Biochemist: The target is the heme response regulator HssR from Thomasclavelia sp., possibly just one domain of it: MRIKALLRRSKIINERKLSIGDVVLDYDALTVTRVDDKQTLPQKGFYLLYKLLSYPDRIFTRIQLMDEIWGMESESTDVTVNVHINRLRKRFERYPEFELVSVRGLGYKAVKKV

The starting antibody Fv, numbered sequentially along its heavy chain (HC) and light chain (LC), is: VH: QVQLQQSGAELVKPGASVKLSCKASGYTITDFWIYWVKQRPGQGLEWIGEIDPRRGKKNFNEKFKSKATLTVDKSSSTAYMQLSSLTSEDSAVYYCTREGTRRYWGQGTLVTVSA VL: DIQMTQSPASLSVSVGETVTITCRASENVDDDVAWYQQKQGKSPQLLVYAASQLKDGVPSRFSGSGSGTQYSLKINSLQSEDFGSYYCQHDDGRSITFGGGTKLEIK

Predicted starting complex, target first:
């Protein structure tokens, strides 16, 4: 019965965190913490980063990322994904722990660098 | 607590060089980039450049690329900026500041270039 | 290189007033804009990052907004400790550009 599933979901406080070296992504807070430094990201940018870092070295097409983060019926195009990837690259360019890599003709992946 | 302690004021002659220091404490210096910023009296802020203490990578404002040399001594947790061929235009307060949204700043070093 | 044009250059206001400072980028900067406060004789201090994100510990009377090429810092109900200079900043991950600054003076 769907009421039980909804109640279980509402009763469980899940901390969804992802660690890459000194970097911690907190899904529930939309924060990226590195060492002692914490920043809050816009929701879509955070979800994009979290998705890529959850599956290192896996290539996601722009369409896959668009559908998953913005939804299949969004009026936005794969240009929206490119804009958000560019923002994330600039913001985290100085982080040594990972890189967001364009795979020409295919999409994007995250690469862990230790 | 995190602190960036900068070296004391400098009075130097035109054509000379000066080496400014920025000692980091309260964190591991190789964890964050260090930026350098210039402010002439009564004027705004100018970014000079930055250094990654872990990897040695550097980025510069093109205006300062031949003026400033950035180095780090990891063992003393100290970043340095050397300014060469000093002119009166180099008279300013120079700040070091740490990467990140906590954005720690040094107290500044006054450099005065006078004949 | 990206230019950040900040206005006004100076502003004379009273405690309790609302102030808006603007910064225009020469091209789209994708919300990579920060705002700094610098009190007389002190180092600059970060107020806002990513156009609209308040640094922890900054009073909520400060707010950042904007997109594309137009960005603003708003100070509601100005306090005596808010007087000083304000700078916008763009950071593209490899270089940093500051606006010309706004001096906020007590009327």
């Amino acid at each position: 019965m769907r009421i039980k599933a909804l109640l279980r979901r509402s009763k469980i406080i899940n901390e969804r965190k992802l660690s890459i070296g000194d970097v911690v992504l907190d899904y529930d807070a939309l924060t990226v913490t590195r060492v002692d430094d914490k920043q809050t990201l816009p929701q879509k940018g955070f979800y994009l980063l979290y998705k890529l870092l959850s599956y290192p070295d896996r290539i996601f097409t722009r369409i896959q990322l668009m559908d998953e983060i913005w939804g299949m019926e969004s009026e936005s195009t794969d240009v929206t994904v490119n804009v958000h990837i560019n923002r994330l690259r600039k913001r985290f360019e100085r982080y040594p722990e990972f890189e967001l890599v364009s795979v020409r003709g295919l999409g994007y992946k995250a690469v862990k660098k230790v | 607590q995190v602190q960036l302690q900068q070296s004391g004021a400098e009075l130097v002659k035109p054509g000379a060089s000066v080496k400014l220091s920025c000692k980091a404490s309260g964190y591991t210096i190789t964890d964050f980039w260090i930026y350098w910023v210039k402010q002439r009296p009564g004027q705004g802020l100018e970014w000079i450049g930055e250094i990654d203490p872990r990897r040695g990578k550097k980025n510069f404002n093109e205006k300062f690329k031949s003026k400033a040399t950035l180095t780090v001594d990891k063992s003393s947790s100290t970043a340095y900026m050397q300014l060469s061929s000093l002119t009166s235009e180099d008279s300013a307060v120079y700040y070091c500041t740490r990467e990140g949204t906590r954005r720690y700043w040094g107290q500044g070093t006054l450099v005065t270039v006078s004949a | 290189d990206i230019q950040m044009t900040q206005s006004p250059a100076s502003l004379s206001v009273s405690v309790g007033e609302t102030v808006t400072i603007t910064c225009r980028a020469s091209e789209n900067v994708d919300d990579d804009v920060a705002w700094y406060q610098q009190k007389q004789g002190k180092s600059p201090q970060l107020l806002v990052y990513a156009a609209s994100q308040l640094k922890d510990g900054v009073p909520s009377r400060f707010s950042g907004s904007g997109s594309g090429t137009q960005y603003s810092l708003k100070i509601n109900s100005l306090q005596s400790e808010d007087f000083g200079s304000y700078y916008c900043q763009h950071d593209d991950g490899r270089s940093i550009t500051f606006g010309g600054g706004t001096k906020l003076e007590i009327k």

Structural biologist: All structures and binding effects here are computed, not measured.

Biochemist: Suppose we introduce HC E99Y/HC R103N/LC R94K. What happens to predicted binding?

Structural biologist: It probably weakens, so the starting design remains the running best. The pose changes: HC Glu99 lies against target Arg94, whereas Tyr99 meets target Lys90 and Arg91. LC Arg94 forms a salt bridge with target Glu93, but Lys94 rests against target Asn86. HC position 103 makes no steady contact either way. The larger tyrosine may force the shift, though no mutation is isolated.

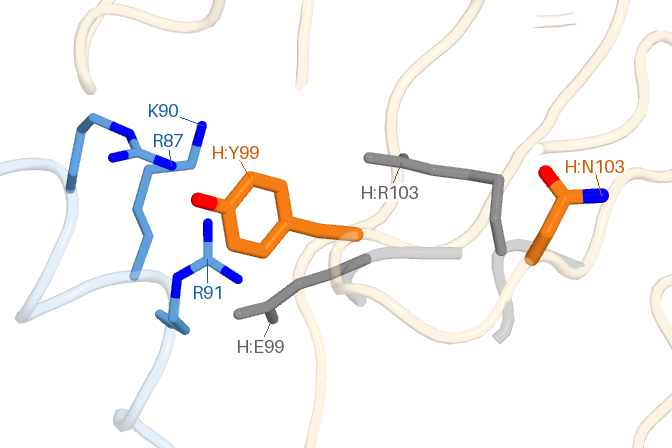
HC E99Y/R103N near target Arg87, Lys90 and Arg91, with the old binder overlaid on the new pose; old side chains are gray, new ones orange and target residues blue. Each close-up shows one of several predicted models, with close polar atoms joined by dashes; the text follows the consensus of the predictions, so the two can differ.

Biochemist: Which way does predicted affinity move with LC G93D?

Structural biologist: Sharply downward, so we discard it. Gly93, in CDR-L3, only grazes target Lys90, Glu93 and Arg94, and with aspartate no reliable pose emerges. The loop may need glycine's small size or flexibility, and an acid near target Glu93 could add repulsion.

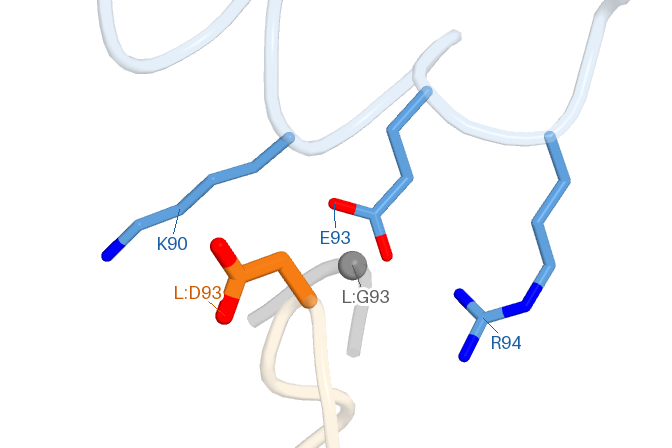
LC G93D beside target Lys90, Glu93 and Arg94.

Biochemist: Say whether LC D91E raises predicted binding.

Structural biologist: It doesn't; it lowers it, and Asp91 stays. This CDR-L3 aspartate forms a salt bridge with target Arg94, which glutamate hardly reaches. Neighboring LC residues gain backbone hydrogen bonds, but LC framework Tyr49 loses target Gln39 and Thr40. The charge is unchanged, so the extra methylene probably misplaces the carboxylate.

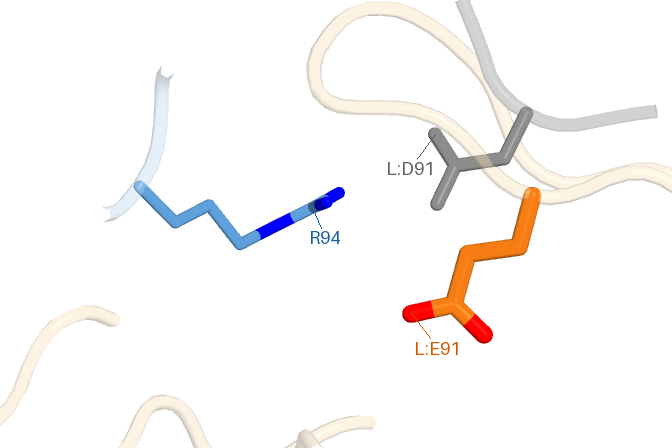
LC D91E with target Arg94.

Biochemist: After LC G93H, is the binder expected to attach better?

Structural biologist: No, less well, so we keep glycine. Histidine adds a hydrogen bond to the target's Lys90 backbone and leans on its Lys90, Arg91 and Glu93. Yet HC Trp33 loses its hydrogen bond to target Arg94, and other contacts go too. A side chain here seems to unseat the surrounding interface.

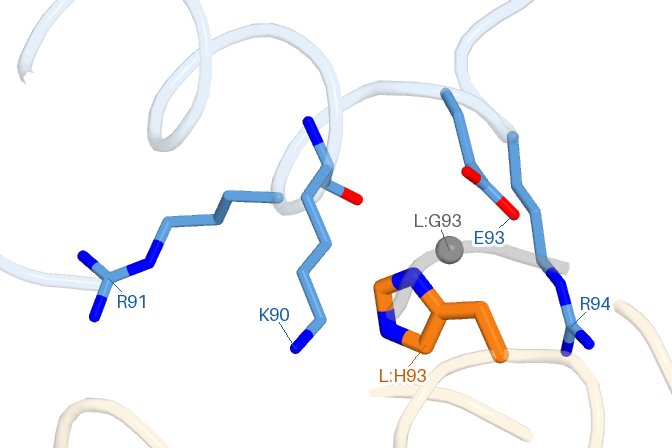
LC G93H among target Lys90, Arg91, Glu93 and Arg94.

Biochemist: Is the interaction likely to be reinforced by HC R55I?

Structural biologist: No, likely badly undermined, and we drop it. Arg55 in CDR-H2 rests against target Pro96, while the isoleucine variant cannot be placed confidently. That modest contact doesn't explain so large a loss; perhaps a β-branched side chain suits this loop poorly.

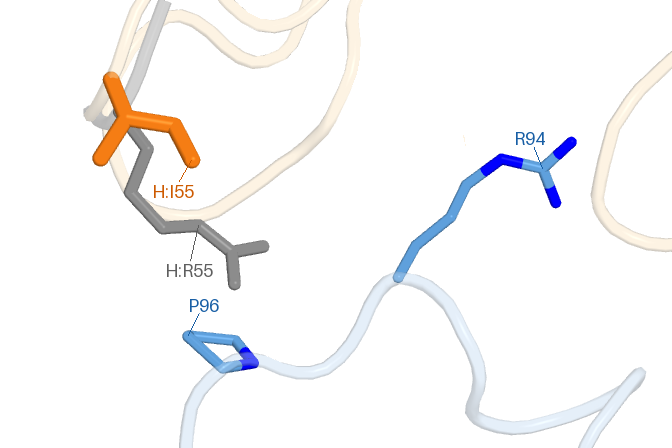
HC R55I, overlaid on the earlier pose, near target Arg94 and Pro96.

Biochemist: True or false: HC W33R/LC D92W/LC S95G boosts predicted affinity.

Structural biologist: False; it falls steeply, and none is kept. Trp33 in CDR-H1 lies against target Arg94 and hydrogen-bonds to its backbone. Arginine loses that bond and puts two positive charges together. LC Trp92 spreads over target Arg87, Lys90 and Arg91, where aspartate only brushed Lys90, and LC position 95 stays marginal. Repulsion is plausible, but the mutations can't be separated.

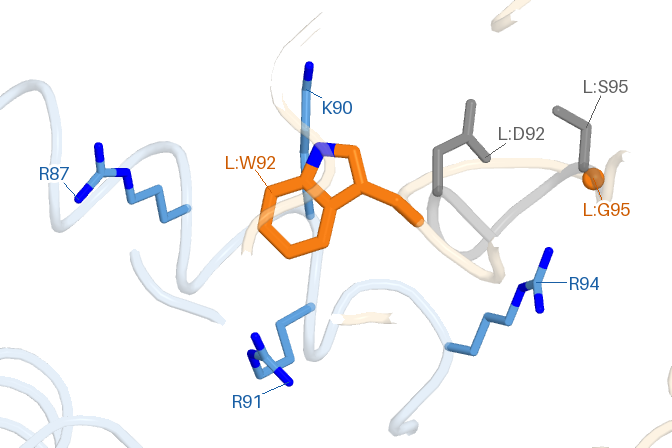
LC D92W/S95G near target Arg87, Lys90, Arg91 and Arg94, with the old binder overlaid on the new pose.

Biochemist: Suppose we make HC D31G. What does the prediction say?

Structural biologist: Binding probably weakens, so the aspartate stays. Glycine preserves this CDR-H1 position's backbone hydrogen bond to target Arg34 and removes an acid near target Asp22. However, contact with target Val35 disappears, and CDR-L1 loses its bonds to target Arg87 while gaining a salt bridge to Lys90. Covering Val35 may matter more than relieving repulsion.

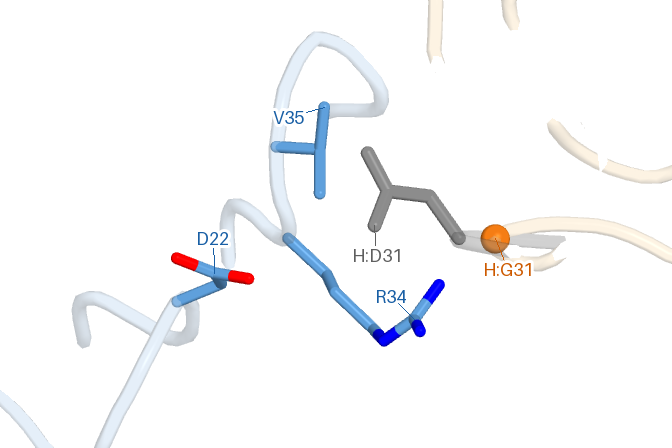
HC D31G with target Asp22, Arg34 and Val35.

Biochemist: Where does computed affinity go with HC F32L/W33Y/R55I?

Structural biologist: Far down, and we discard the variant, which has no dependable pose. In the running best, Phe32 covers target Val35, Asp36 and Asp37, Trp33 holds target Arg94, and Arg55 meets target Pro96. R55I is already damaging alone, so this says little about the other mutations.

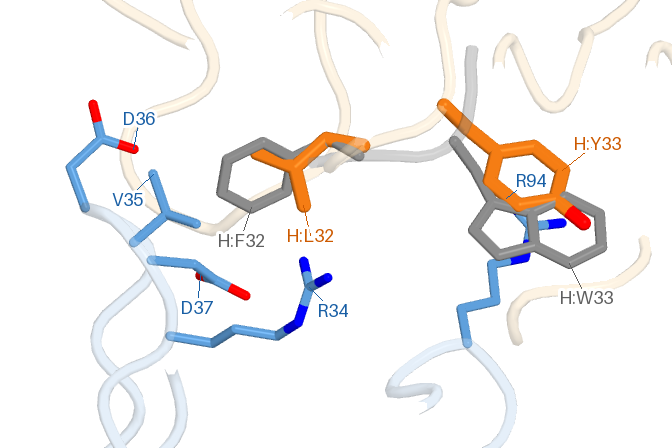
HC F32L/W33Y near target Arg34, Val35, Asp36, Asp37 and Arg94.

Biochemist: Tell me whether HC E99Q raises predicted binding.

Structural biologist: It does, and this becomes the running best. Glutamine in CDR-H3 lies against target Arg94 just as glutamate does. LC Asp30 trades a backbone hydrogen bond for a salt bridge with target Arg87, while HC Tyr35 loses target Arg94. These exchanges don't clearly explain the gain. Glu99 forms no salt bridge with the target, so a similarly sized neutral amide may be cheaper to bury.

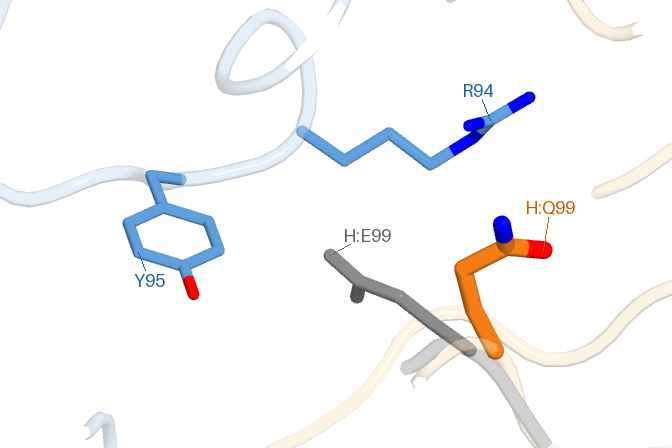
HC E99Q beside target Arg94 and Tyr95.

Biochemist: With HC D31E/HC R102H/LC Y49L added, is the binder predicted to hold on better?

Structural biologist: No, about as before, so the running best stands. HC Glu31 reproduces aspartate's contacts, and HC His102 keeps arginine's contact with target Asp36, including the hydrogen bond to its backbone. LC Leu49 loses tyrosine's contact with target Gln39, while HC Thr101 settles against target Asp37. Small gains and losses may cancel.

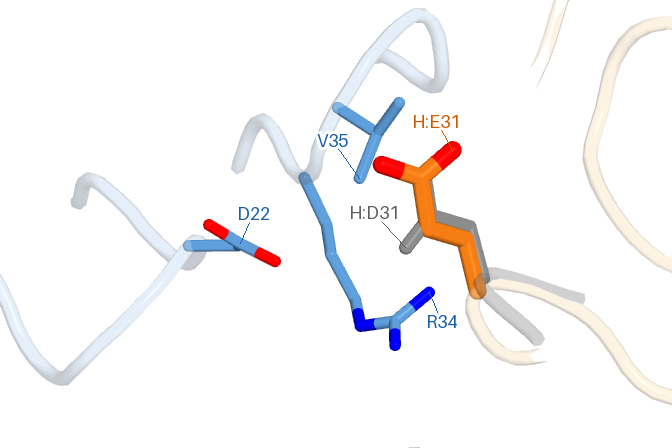
HC D31E with target Asp22, Arg34 and Val35.

Biochemist: Is HC F32Y/G100A/T101A likely to reinforce the interaction?

Structural biologist: No, it likely undermines it severely, and we leave it behind. No trustworthy pose remains. Before mutation, Phe32 covers target Val35 through Asp37, Gly100 skims Asp37, and Thr101 hydrogen-bonds to Asp37 and the target's Lys38 backbone. Losing the threonine hydroxyl or crowding this patch could each be responsible.

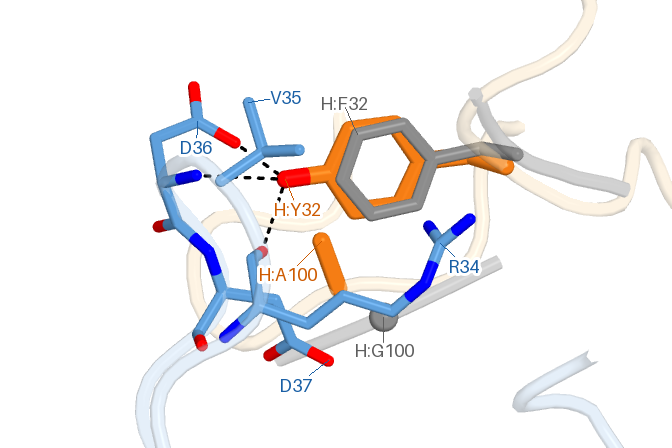
HC F32Y/G100A near target Arg34, Val35, Asp36 and Asp37.

Biochemist: True or false: HC R102N/HC R103P/LC R94K increases predicted affinity.

Structural biologist: True, it goes up, and all three join Gln99 in the running best. HC Asn102 keeps the hydrogen bond to the target's Asp36 backbone, and now rests against target Asp37 with a backbone hydrogen bond there too. HC Pro103 makes no steady contact, like the arginine, but might stiffen CDR-H3. LC Lys94 still touches target Glu93, without the salt bridge. HC Thr101 gains target Gln39 and LC Tyr49 regains Thr40, although HC Phe32 loses Asp36. Better seating of CDR-H3 is plausible, but the credit belongs to the set.

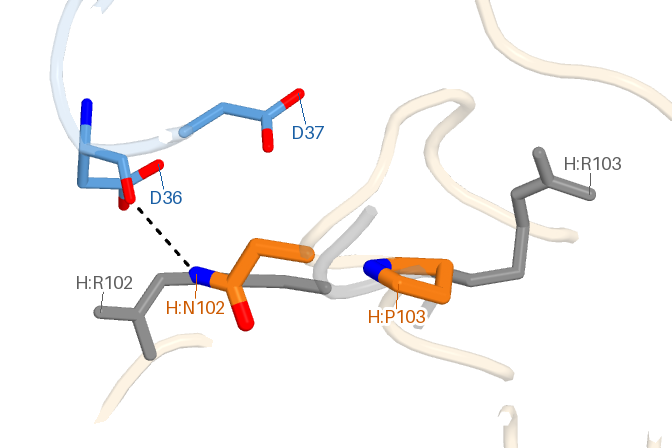
HC R102N/R103P with target Asp36 and Asp37.

Biochemist: Suppose LC K55R comes next. What is the expected effect?

Structural biologist: Probably little change at all, so we keep lysine. Neither residue at this CDR-L2 position steadily touches the target, and the charge is preserved.

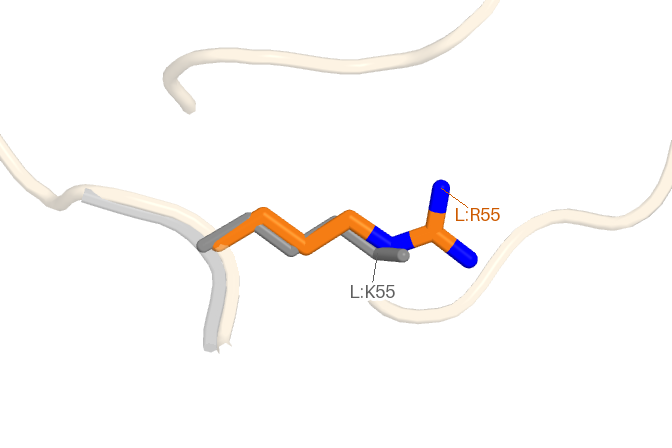
LC K55R, with no target residue close enough to draw.

Biochemist: In which direction does HC R98M move modelled affinity?

Structural biologist: Strongly downward, so Arg98 stays. This CDR-H3 arginine forms a salt bridge with target Asp36. Methionine is long but uncharged, and the variant has no convincing pose. The charge pair probably anchors the loop.

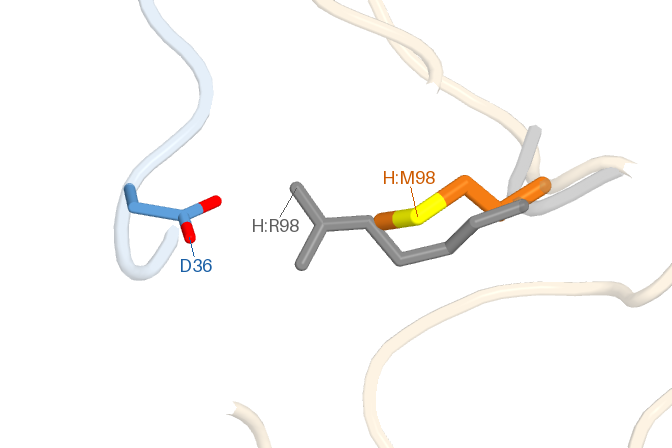
HC R98M, overlaid on the earlier pose, near target Asp36.

Biochemist: Say whether HC D31E/HC F32H/LC D92W improves predicted binding.

Structural biologist: It doesn't; it lowers it greatly, and we keep none. HC Glu31 retains target Arg34 and Val35 while moving clear of Asp22. HC His32 still touches Val35 and adds hydrogen bonds to target Asp36 and Asp37. LC Trp92 again covers target Arg87, Lys90 and Arg91. CDR-H2 gains salt bridges, but HC Asn102 loses its hydrogen bond to Asp36 and its close fit against Asp37, and HC Thr101 loses target Gln39. The new contacts may come at CDR-H3's expense. D92W appears in both this and another poor variant, but never alone.

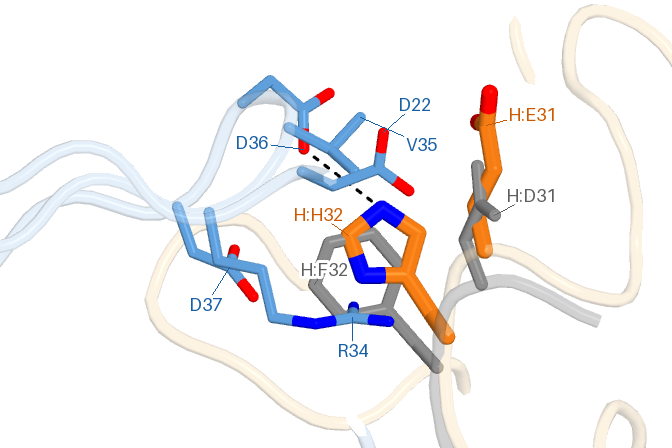
HC D31E/F32H near target Asp22, Arg34, Val35, Asp36 and Asp37.

Biochemist: After LC S52D, should we expect tighter attachment?

Structural biologist: No, much as before, so serine stays. Neither side chain at this CDR-L2 position makes steady target contact, so the added charge apparently finds no partner.

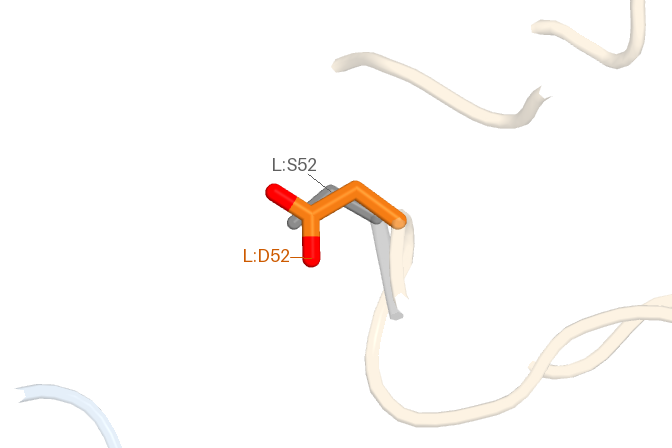
LC S52D, with no target residue within drawing range.

Biochemist: Is the interaction likely to be strengthened by HC T101S?

Structural biologist: No, likely left as is, and threonine remains. Serine preserves the hydrogen bonds to target Asp37, though contact with target Gln39 goes and HC Asn102 loosens its hold. The hydroxyl seems to matter more than the methyl.

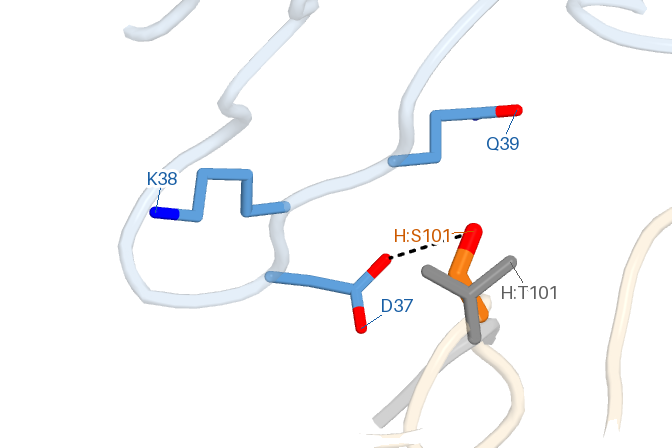
HC T101S beside target Asp37, Lys38 and Gln39.

Biochemist: True or false: HC R55Y boosts computed affinity.

Structural biologist: False; it stays about level, so we retain arginine. In the running best, Arg55 sits near the like-charged target Lys113. Tyrosine removes that pairing but only brushes target Pro96. Positive charge therefore seems dispensable here, and isoleucine's trouble may lie in its shape.

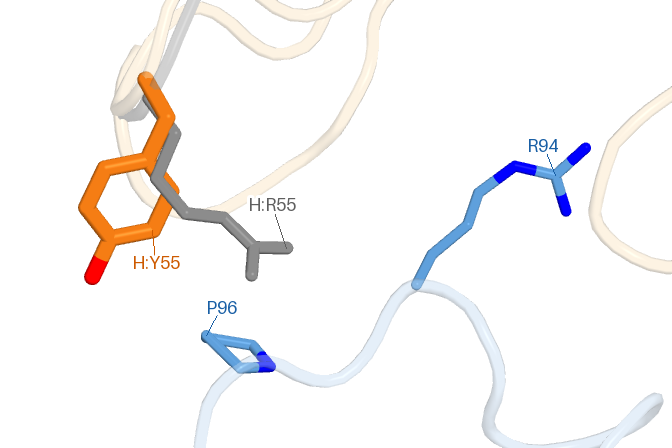
HC R55Y near target Arg94 and Pro96.

Biochemist: Which design comes out best overall?

Structural biologist: The one carrying HC E99Q/HC R102N/HC R103P/LC R94K. It is predicted to bind far better than the start, with a confidently modelled interface: VH: QVQLQQSGAELVKPGASVKLSCKASGYTITDFWIYWVKQRPGQGLEWIGEIDPRRGKKNFNEKFKSKATLTVDKSSSTAYMQLSSLTSEDSAVYYCTRQGTNPYWGQGTLVTVSA VL: DIQMTQSPASLSVSVGETVTITCRASENVDDDVAWYQQKQGKSPQLLVYAASQLKDGVPSRFSGSGSGTQYSLKINSLQSEDFGSYYCQHDDGKSITFGGGTKLEIK

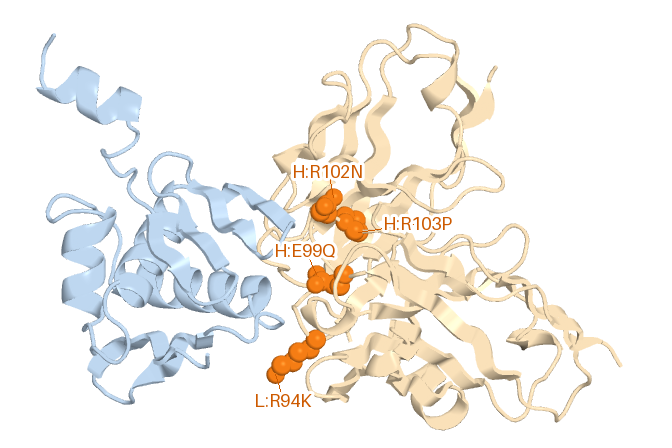
The whole final complex, with the target pale blue, the binder pale orange and side chains that differ from the start as orange spheres.

Biochemist: What does this target want from a binder?

Structural biologist: The predictions favor gripping two patches. Around target Arg94, they favor a short acid at LC 91 and a neutral amide at HC 99, alongside HC Trp33's ring and HC Glu50's salt bridge. LC Asp30 and Asp32 complement the nearby helical residues Lys90 and Arg91.

Along target Arg34 to Thr40, they favor a positive HC Arg98 for Asp36, a small hydroxyl side chain at HC 101 for Asp37, and HC Asp31 and Phe32 covering Val35. HC Asn102 and Pro103 with LC Lys94 are supported as a group.

They disfavor replacing LC Gly93 with aspartate or histidine, lengthening LC Asp91, stripping the side chain from HC 31, removing Arg98's charge, or putting isoleucine at HC 55. Bulky additions against the target's basic helix also accompany weaker predicted binding, so extra local contacts seem worthwhile only when both patches stay seated.